# Mutating a minibinder against a DUF6916 protein

The target is a DUF6916 domain-containing protein from Alphaproteobacteria.

Target sequence: MYENVLPVTMEEFEPYLGRTFNVQNTDVAVELKLVEIEDSTKGRPWPRDLPKPFLMIFSGPPERILLEGLRVLHLPGGPTFQLYVIPILTHDPSSTGQQYQVVIN

Starting binder sequence: SRARRVADRLRRRLDRIVARLRAIRGSSPSIERAEELVDDAYMYFDALPDYDDEDDIDFLFRLIRHSLRYIEAVLRQQ

This is the structural model for those sequences.
């Protein structure tokens, strides 16, 4: 059972930067490392009453590609999140793993 | 206009999702989150007329599409 389905702010998720999550309910174990969190508004004026989006980048093994979908990510000893995970082309050209995007709004 | 046609298509997709969510008996943390994302999507739709830059409008469309994909994934798990 997950305690947190979706974080609401970047600040609530920033303590997990650099941490490795286990993807649950997969046939084979997959680990995803949270490597980047960024404000996806990119400096646009954003009304106070609109949900403010942010973007997370995860890195995972190149031999195990997760297709786009709703995934359960568990931090060992910590919380569990249900996140919509989208595989992307390499976000950082120096990266050697498969990268994924998670948008929070 | 192109923006209006996209908005109409996304709105019809959202309306179908809302109907499916209302048909679900019971509740769960995933369903509650999906209902919040419906509210967020409506707020993005209501904000569209305040923007005239195509890039800003397209960004709002991407947020709406993300909400719809998340909700549809929750519905598929039901």
């Amino acid at each position: 059972m997950y305690e947190n389905v979706l974080p609401v702010t970047m600040e609530e998720f920033e303590p997990y930067l650099g941490r490795t999550f286990n993807v649950q309910n997969t046939d084979v174990a997959v680990e995803l490392k949270l490597v980047e969190i960024e404000d996806s508004t990119k400096g646009r004026p954003w009304p106070r009453d609109l949900p403010k989006p942010f973007l997370m980048i995860f890195s995972g093994p190149p031999e195990r590609i997760l297709l786009e979908g709703l995934r359960v990510l568990h931090l060992p000893g910590g919380p569990t999140f249900q996140l919509y995970v989208i595989p992307i082309l390499t976000h950082d050209p120096s990266s050697t793993g498969q990268q994924y995007q998670v948008v929070i709004n | 206009s192109r923006a209006r046609r996209v908005a109409d298509r996304l709105r019809r997709r959202l309306d179908r999702i809302v109907a499916r969510l209302r048909a679900i008996r019971g509740s769960s943390p995933s369903i509650e989150r999906a209902e919040e994302l419906v509210d967020d999507a409506y707020m993005y739709f209501d904000a569209l007329p305040d923007y005239d830059d195509e890039d800003d409008i397209d960004f709002l469309f991407r947020l709406i599409r993300h909400s719809l994909r998340y909700i549809e994934a929750v519905l598929r798990q039901q």

All structures and binding outcomes described here are computed predictions, not experimental measurements.

## Design 1: S28T

The starting binder is the first template, the best design so far, on which mutations are made and judged. Its S28, a loop residue with no stable target contact, becomes threonine.

Predicted binding is essentially unchanged. T28 also makes no lasting contact, so its extra methyl group probably has little to act on. Elsewhere, binder Y70 loses contact with target L6. The mutation is not kept.

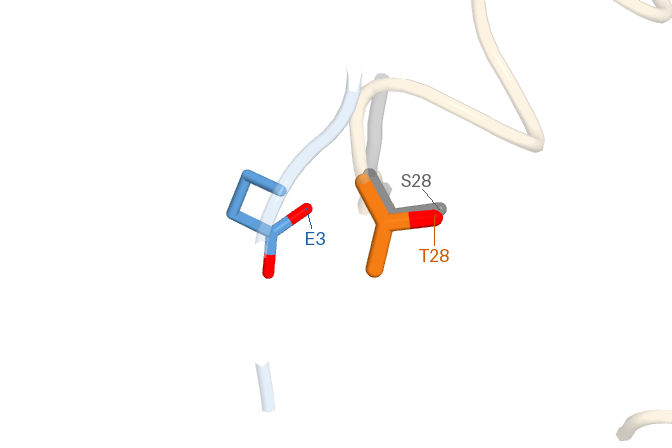
S28T near target E3, with the old side chain in gray, the new one in orange and the target residue in blue. The close-ups each come from a single predicted structure, whose polar contacts are dashed; the text counts only contacts that most of the models share.

## Design 2: A47P and L63M

Binder A47, in helix 2, rests against target L50 and becomes proline. Binder L63, in helix 3, sits against target W46 and P53 and becomes methionine.

Predicted affinity falls sharply, and the template stays. The variant cannot be placed reliably on the target, so its contacts are unknown. Proline lacks the backbone NH that a helix uses for hydrogen bonding and may distort helix 2, although methionine could also fit poorly.

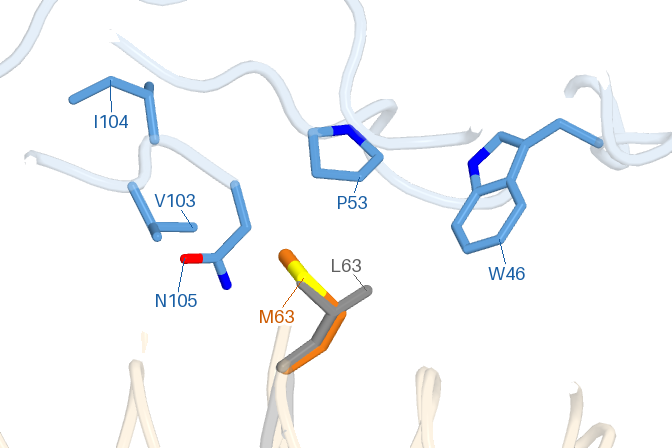
L63M, with the variant overlaid on the template's pose, among target W46, P53, V103, I104 and N105.

## Design 3: S30A and Y70F

Each mutation removes a hydroxyl group. Binder S30, in helix 2, hydrogen-bonds to target Q82. Binder Y70, in helix 3, bonds to the backbone of that glutamine and lies against target L6, L70 and Y84.

The pair is predicted to impair binding and is dropped. A30 only grazes target V5 and Q82, while F70 retains just the contact with target L70. The tyrosine hydroxyl may hold the ring in place for packing, but its effect cannot be separated from that of S30A.

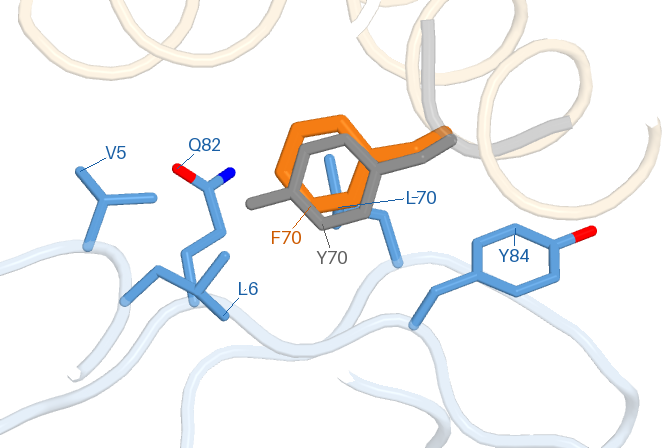
Y70F beside target V5, L6, L70, Q82 and Y84.

## Design 4: R69E and Y70I

In helix 3, binder R69 forms a salt bridge with target E68 and leans on Y84. It becomes glutamate, while binder Y70, which contacts target L6, L70, Q82 and Y84, becomes isoleucine.

This is a far poorer predicted binder, and neither mutation is retained. E69 has no stable partner, and I70 contacts only target Y84. Binder P29 now meets target Q82, but binder R33 releases target L6 and N105, and binder F59 leaves target S40. Repulsion from target E68 and loss of the aromatic ring may together shift the binder.

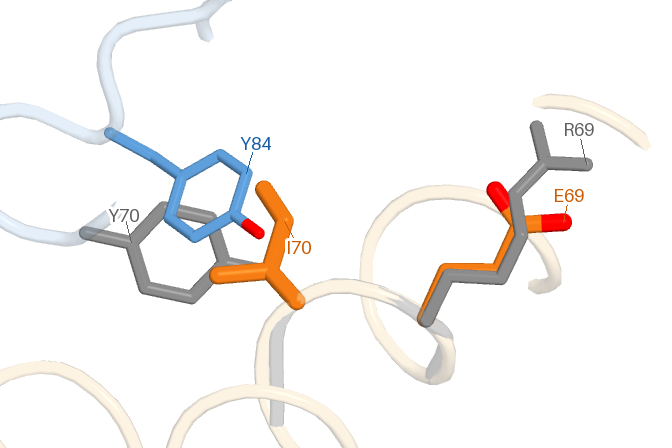
R69E and Y70I near target Y84, with the old binder overlaid on the new pose.

## Design 5: E36H and M43R

Both mutations lie in helix 2, where binder E36 has no consistent target contact and M43 lies against target L50 and P51.

Predicted binding is stronger, and this design becomes the template. H36 brushes target L6 and P7, and R43 keeps the L50 contact. Binder L63 gains target N105, while binder Y70 loses target L6. These modest changes do not clearly explain the gain. Removing a negative charge and adding a positive one may suit a target with acidic residues such as D49.

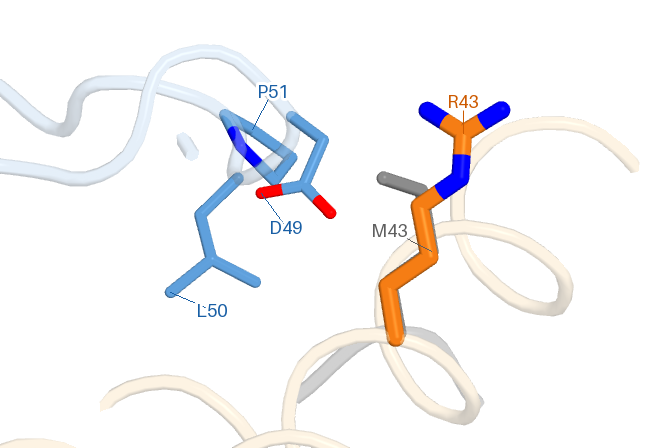
M43R alongside target D49, L50 and P51.

## Design 6: D56E

Binder D56, in helix 3, forms a salt bridge with target R44. Glutamate keeps the charge and adds one methylene group.

Predicted affinity falls, so aspartate stays. E56 makes only marginal contact with target R44. This single mutation suggests that the salt bridge depends on side-chain length as well as charge.

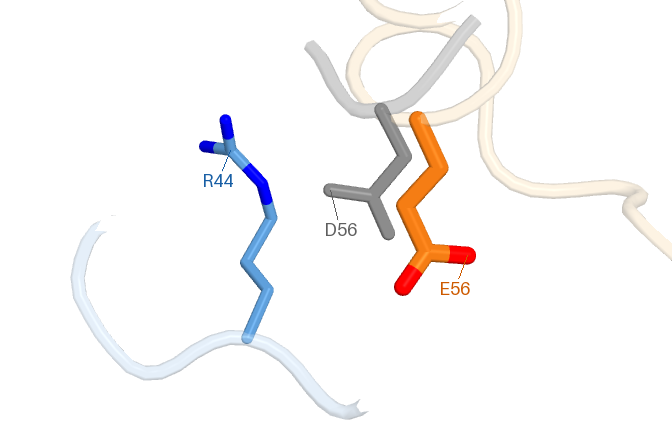
D56E next to target R44.

## Design 7: S30D, Y44L and V74R

In helix 2, binder S30 hydrogen-bonds to target Q82, and binder Y44 nestles against target W46 and L50. In helix 3, binder V74 contacts target L70.

Together the mutations are predicted to impair binding severely, and all are discarded. No trustworthy bound arrangement emerges. Losing an aromatic ring beside target W46 and placing a charge beside nonpolar target L70 are both plausible costs, but no single mutation can be blamed.

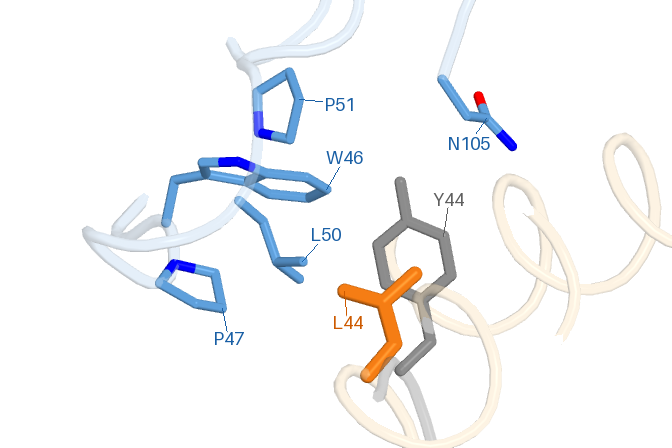
Y44L with target W46, P47, L50, P51 and N105.

## Design 8: D56S and Y70R

Serine replaces binder D56, the salt-bridge partner of target R44. Arginine replaces binder Y70, which covers target L70 and Y84 and bonds to the Q82 backbone.

The variant is expected to be a weaker binder and is set aside. S56 scarcely reaches target R44, and R70 keeps only the contact with target Y84. Serine cannot form a salt bridge, and flexible arginine is probably a poor substitute for a flat ring, so both may contribute.

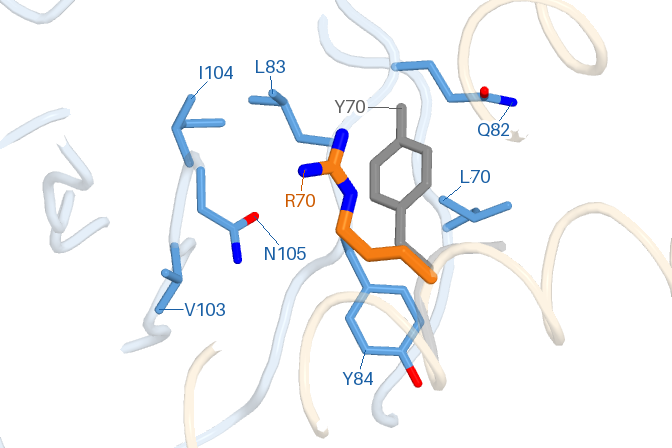
Y70R amid target residues including L70, Q82 and Y84.

## Design 9: S28T

The loop mutation returns, now on the template carrying H36 and R43. Binder S28 still has no regular partner on the target.

Predicted affinity again holds about level, and serine stays. T28 gains no stable contact, consistent with a position that contributes little to the interface.

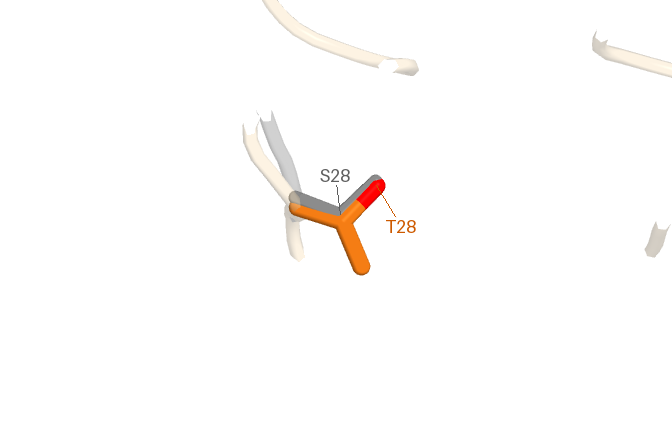
S28T, with no target residue close enough to be drawn.

## Design 10: Y51V

Binder Y51 sits in the loop between helices 2 and 3, in light contact with target W46 and P47. It becomes the smaller, branched valine.

Predicted binding is weaker, and the template is retained. V51 has no persistent target contact, and binder L60 comes away from target W46. The cost may be indirect, with valine altering the loop and so the seating of helix 3.

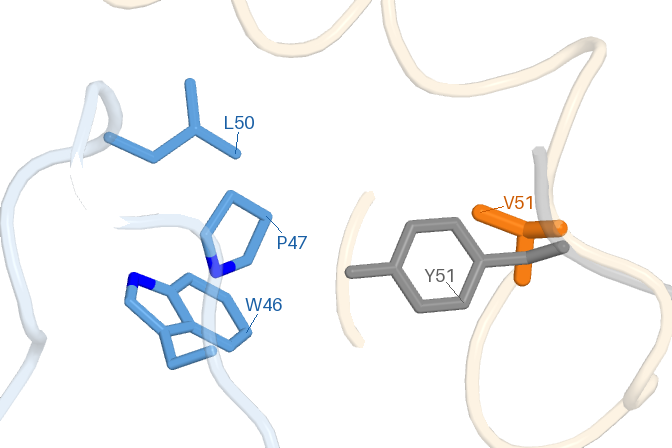
Y51V near target W46, P47 and L50.

## Design 11: S30A, D40L and A47L

These mutations make helix 2 more hydrophobic. In the template, binder S30 hydrogen-bonds to target Q82, binder D40 skims target P51 and N105, and binder A47 has no lasting contact.

Predicted affinity rises, and all three mutations enter the template. Binder L40 settles against target N105, and binder L47 reaches target P47. Binder Y44 gains a hydrogen bond to target N105, while binder L63 loses its contacts there and A30 only brushes target Q82.

The leucines probably cover surface that the old residues leave open. S30A also appears in design 3, a weaker predicted binder, so it may simply be tolerated here.

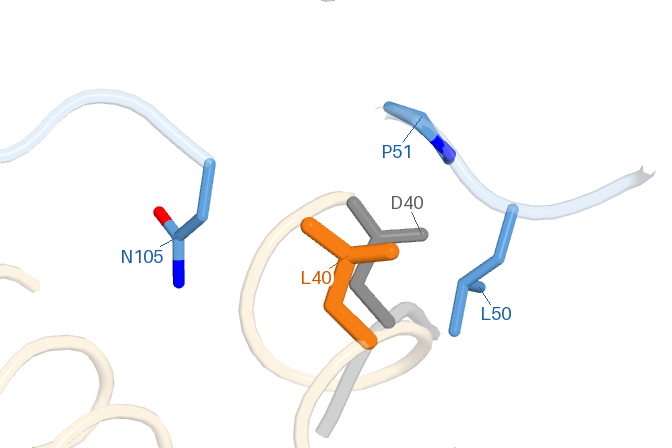
D40L beside target L50, P51 and N105.

## Design 12: R43N and Y44Q

In this template, binder R43 forms a salt bridge with target D49 and contacts L50. Binder Y44 lies against target W46 and L50 and hydrogen-bonds to N105. Both become smaller amides.

The result is a poorer predicted binder and is not kept. N43 still touches target L50 and Q44 still bonds to target N105, but the salt bridge and aromatic packing disappear, which likely explains the decline. Binder R33 and H66 also lose their bonds to the target backbone. New packing by binder H36, L40 and L47 apparently does not compensate.

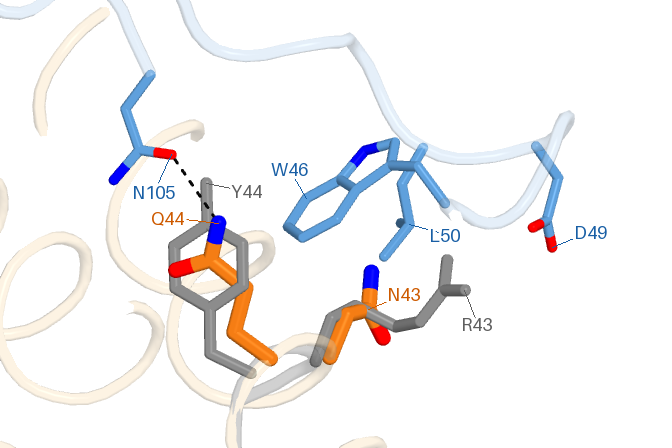
R43N and Y44Q with target W46, D49, L50 and N105.

## Design 13: E32R, L47K and L60M

In helix 2, binder E32 contacts target V5 and binder L47 contacts target P47. In helix 3, binder L60 rests on target W46.

Predicted binding is about the same, so the template stands. R32 loses target V5, while M60 preserves the contact with target W46. K47 lies along target P47 and L50 and takes over the D49 salt bridge from binder R43, which bonds to that residue's backbone instead. Gains and losses may cancel, with lysine's long hydrocarbon stem standing in for leucine.

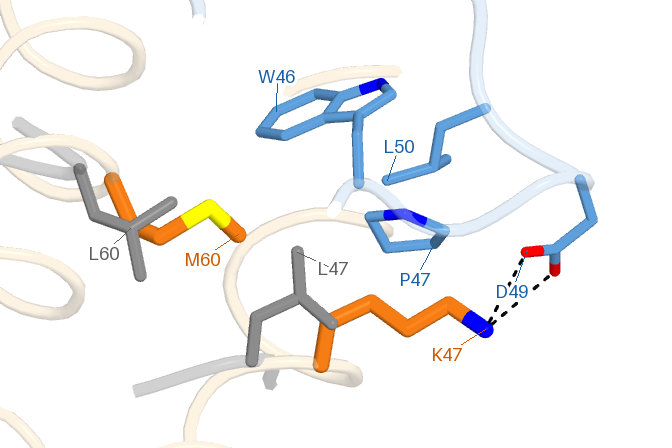
L47K and L60M near target W46, P47, D49 and L50.

## Design 14: Y51E

Binder Y51, which now hydrogen-bonds from its loop to the backbone of target P45, becomes glutamate.

There is little change in predicted affinity, and the mutation is not adopted. E51 makes no stable contact, while binder L40 picks up target P51. The lost hydrogen bond seems dispensable. Unlike valine in design 10, glutamate leaves binder L60 against target W46, which may explain the difference, although the templates also differ.

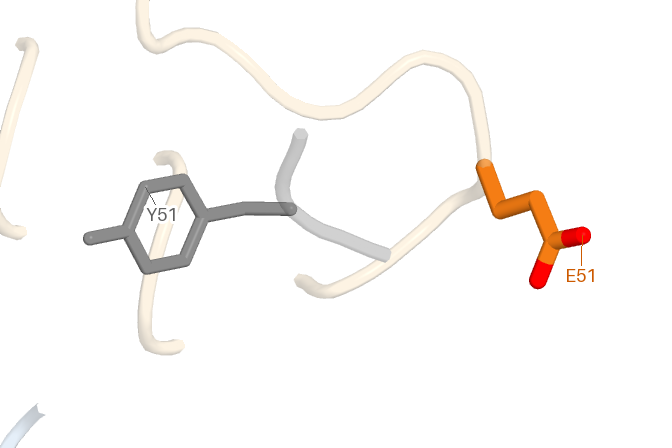
Y51E, with the old binder overlaid on the new pose and no target residue near enough to be drawn.

## Design 15: A30Y and S67E

Binder A30, in helix 2, lightly touches target Q82, and binder S67, in helix 3, hydrogen-bonds to target N105. Both receive larger side chains.

Predicted binding is much weaker, and the pair is rejected. Y30 packs against target Y2 and Q82, and E67 both packs against and bonds to target N105. However, binder H66 and Y70 lose their hydrogen bonds to the backbones of target V103 and Q82, respectively. The added bulk or charge may push helix 3 out of position.

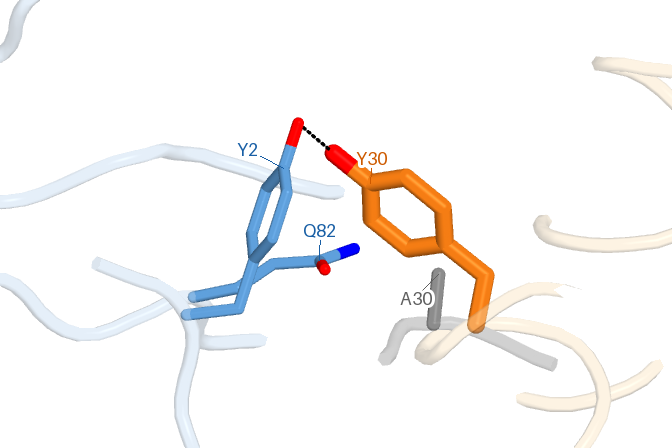
A30Y beside target Y2 and Q82.

## Design 16: R33Q and R69G

Binder R33, in helix 2, hydrogen-bonds to the backbone of target N105, the last residue of the chain shown. Binder R69, in helix 3, lies against target Y84. Both lose their positive charge.

This design is expected to be a much weaker binder, so both arginines stay. Q33 has no dependable contact, and G69 hardly reaches target Y84. Glutamine may be too short to replace arginine, and glycine both removes a side chain and tends to destabilize helices.

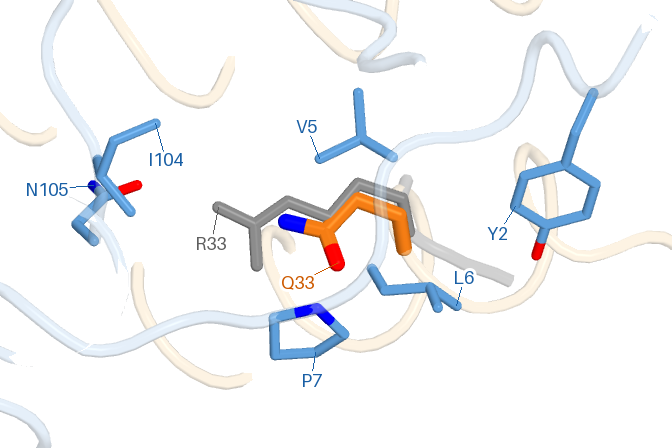
R33Q among target residues including V5, L6, I104 and N105.

## Design 17: F59L

Binder F59, in helix 3, presses against the target loop residues S40, T41, R44 and W46. Leucine keeps the position hydrophobic with less bulk.

The mutation is predicted to improve binding and joins the template. L59 retains target S40, T41 and W46 but no longer contacts R44. Binder R62 also ceases to sit close to that arginine, binder L63 regains target N105, and binder Y51 loses its bond to target P45. The smaller side chain may let the helix settle with less repulsion between positive charges.

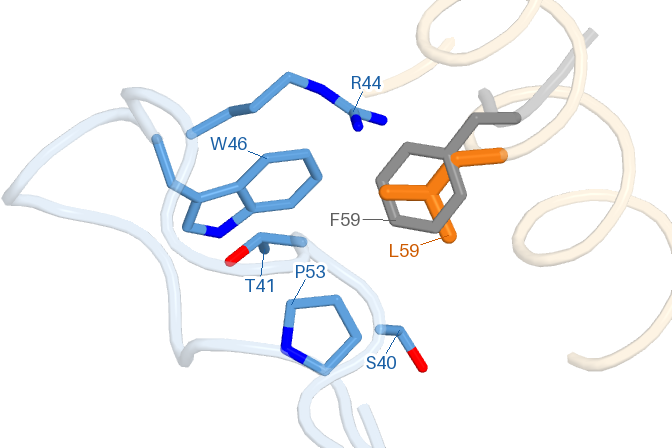
F59L with target S40, T41, R44, W46 and P53.

## The final design

Design 17 is the best overall, carrying S30A, E36H, D40L, M43R, A47L and F59L. Its predicted binding is far stronger than that of the starting binder, and its interface is modelled with confidence.

Final binder sequence: SRARRVADRLRRRLDRIVARLRAIRGSSPAIERAEHLVDLAYRYFDLLPDYDDEDDIDLLFRLIRHSLRYIEAVLRQQ

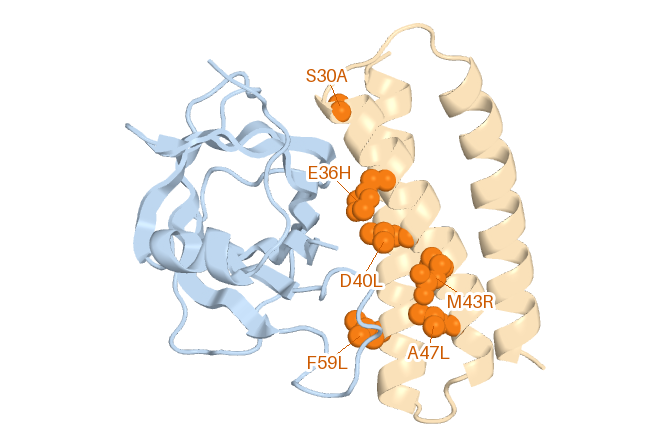
The final complex, with the target in pale blue, the binder in pale orange and side chains that differ from the start as orange spheres.

## What this target wants from a binder

The predictions favor hydrophobic coverage of the target loop around W46. Binder Y44, L59, L60 and L63 surround that tryptophan, while binder L40 and L47 reach target P51 and P47. Leucine is preferred to phenylalanine at binder position 59, the only gain traced to a single mutation.

Against target L70 and Y84, they favor tyrosine at binder position 70, with A73 alongside. Hydrogen bonds from binder R33, H66 and Y70 to the target backbone appear worth preserving, as does the small, polar binder S67 beside target N105, though this evidence comes from combined mutations.

The favored charges are complementary: aspartate rather than glutamate at binder position 56 for target R44, arginine at 69 for target E68, and a positive side chain at 43 or 47 for target D49.

The predictions argue against valine at binder position 51. More tentatively, they disfavor proline or glycine in the interface helices, replacing the tyrosines at binder positions 44 and 70, and added bulk that gains local contacts at the expense of hydrogen bonds to the target backbone.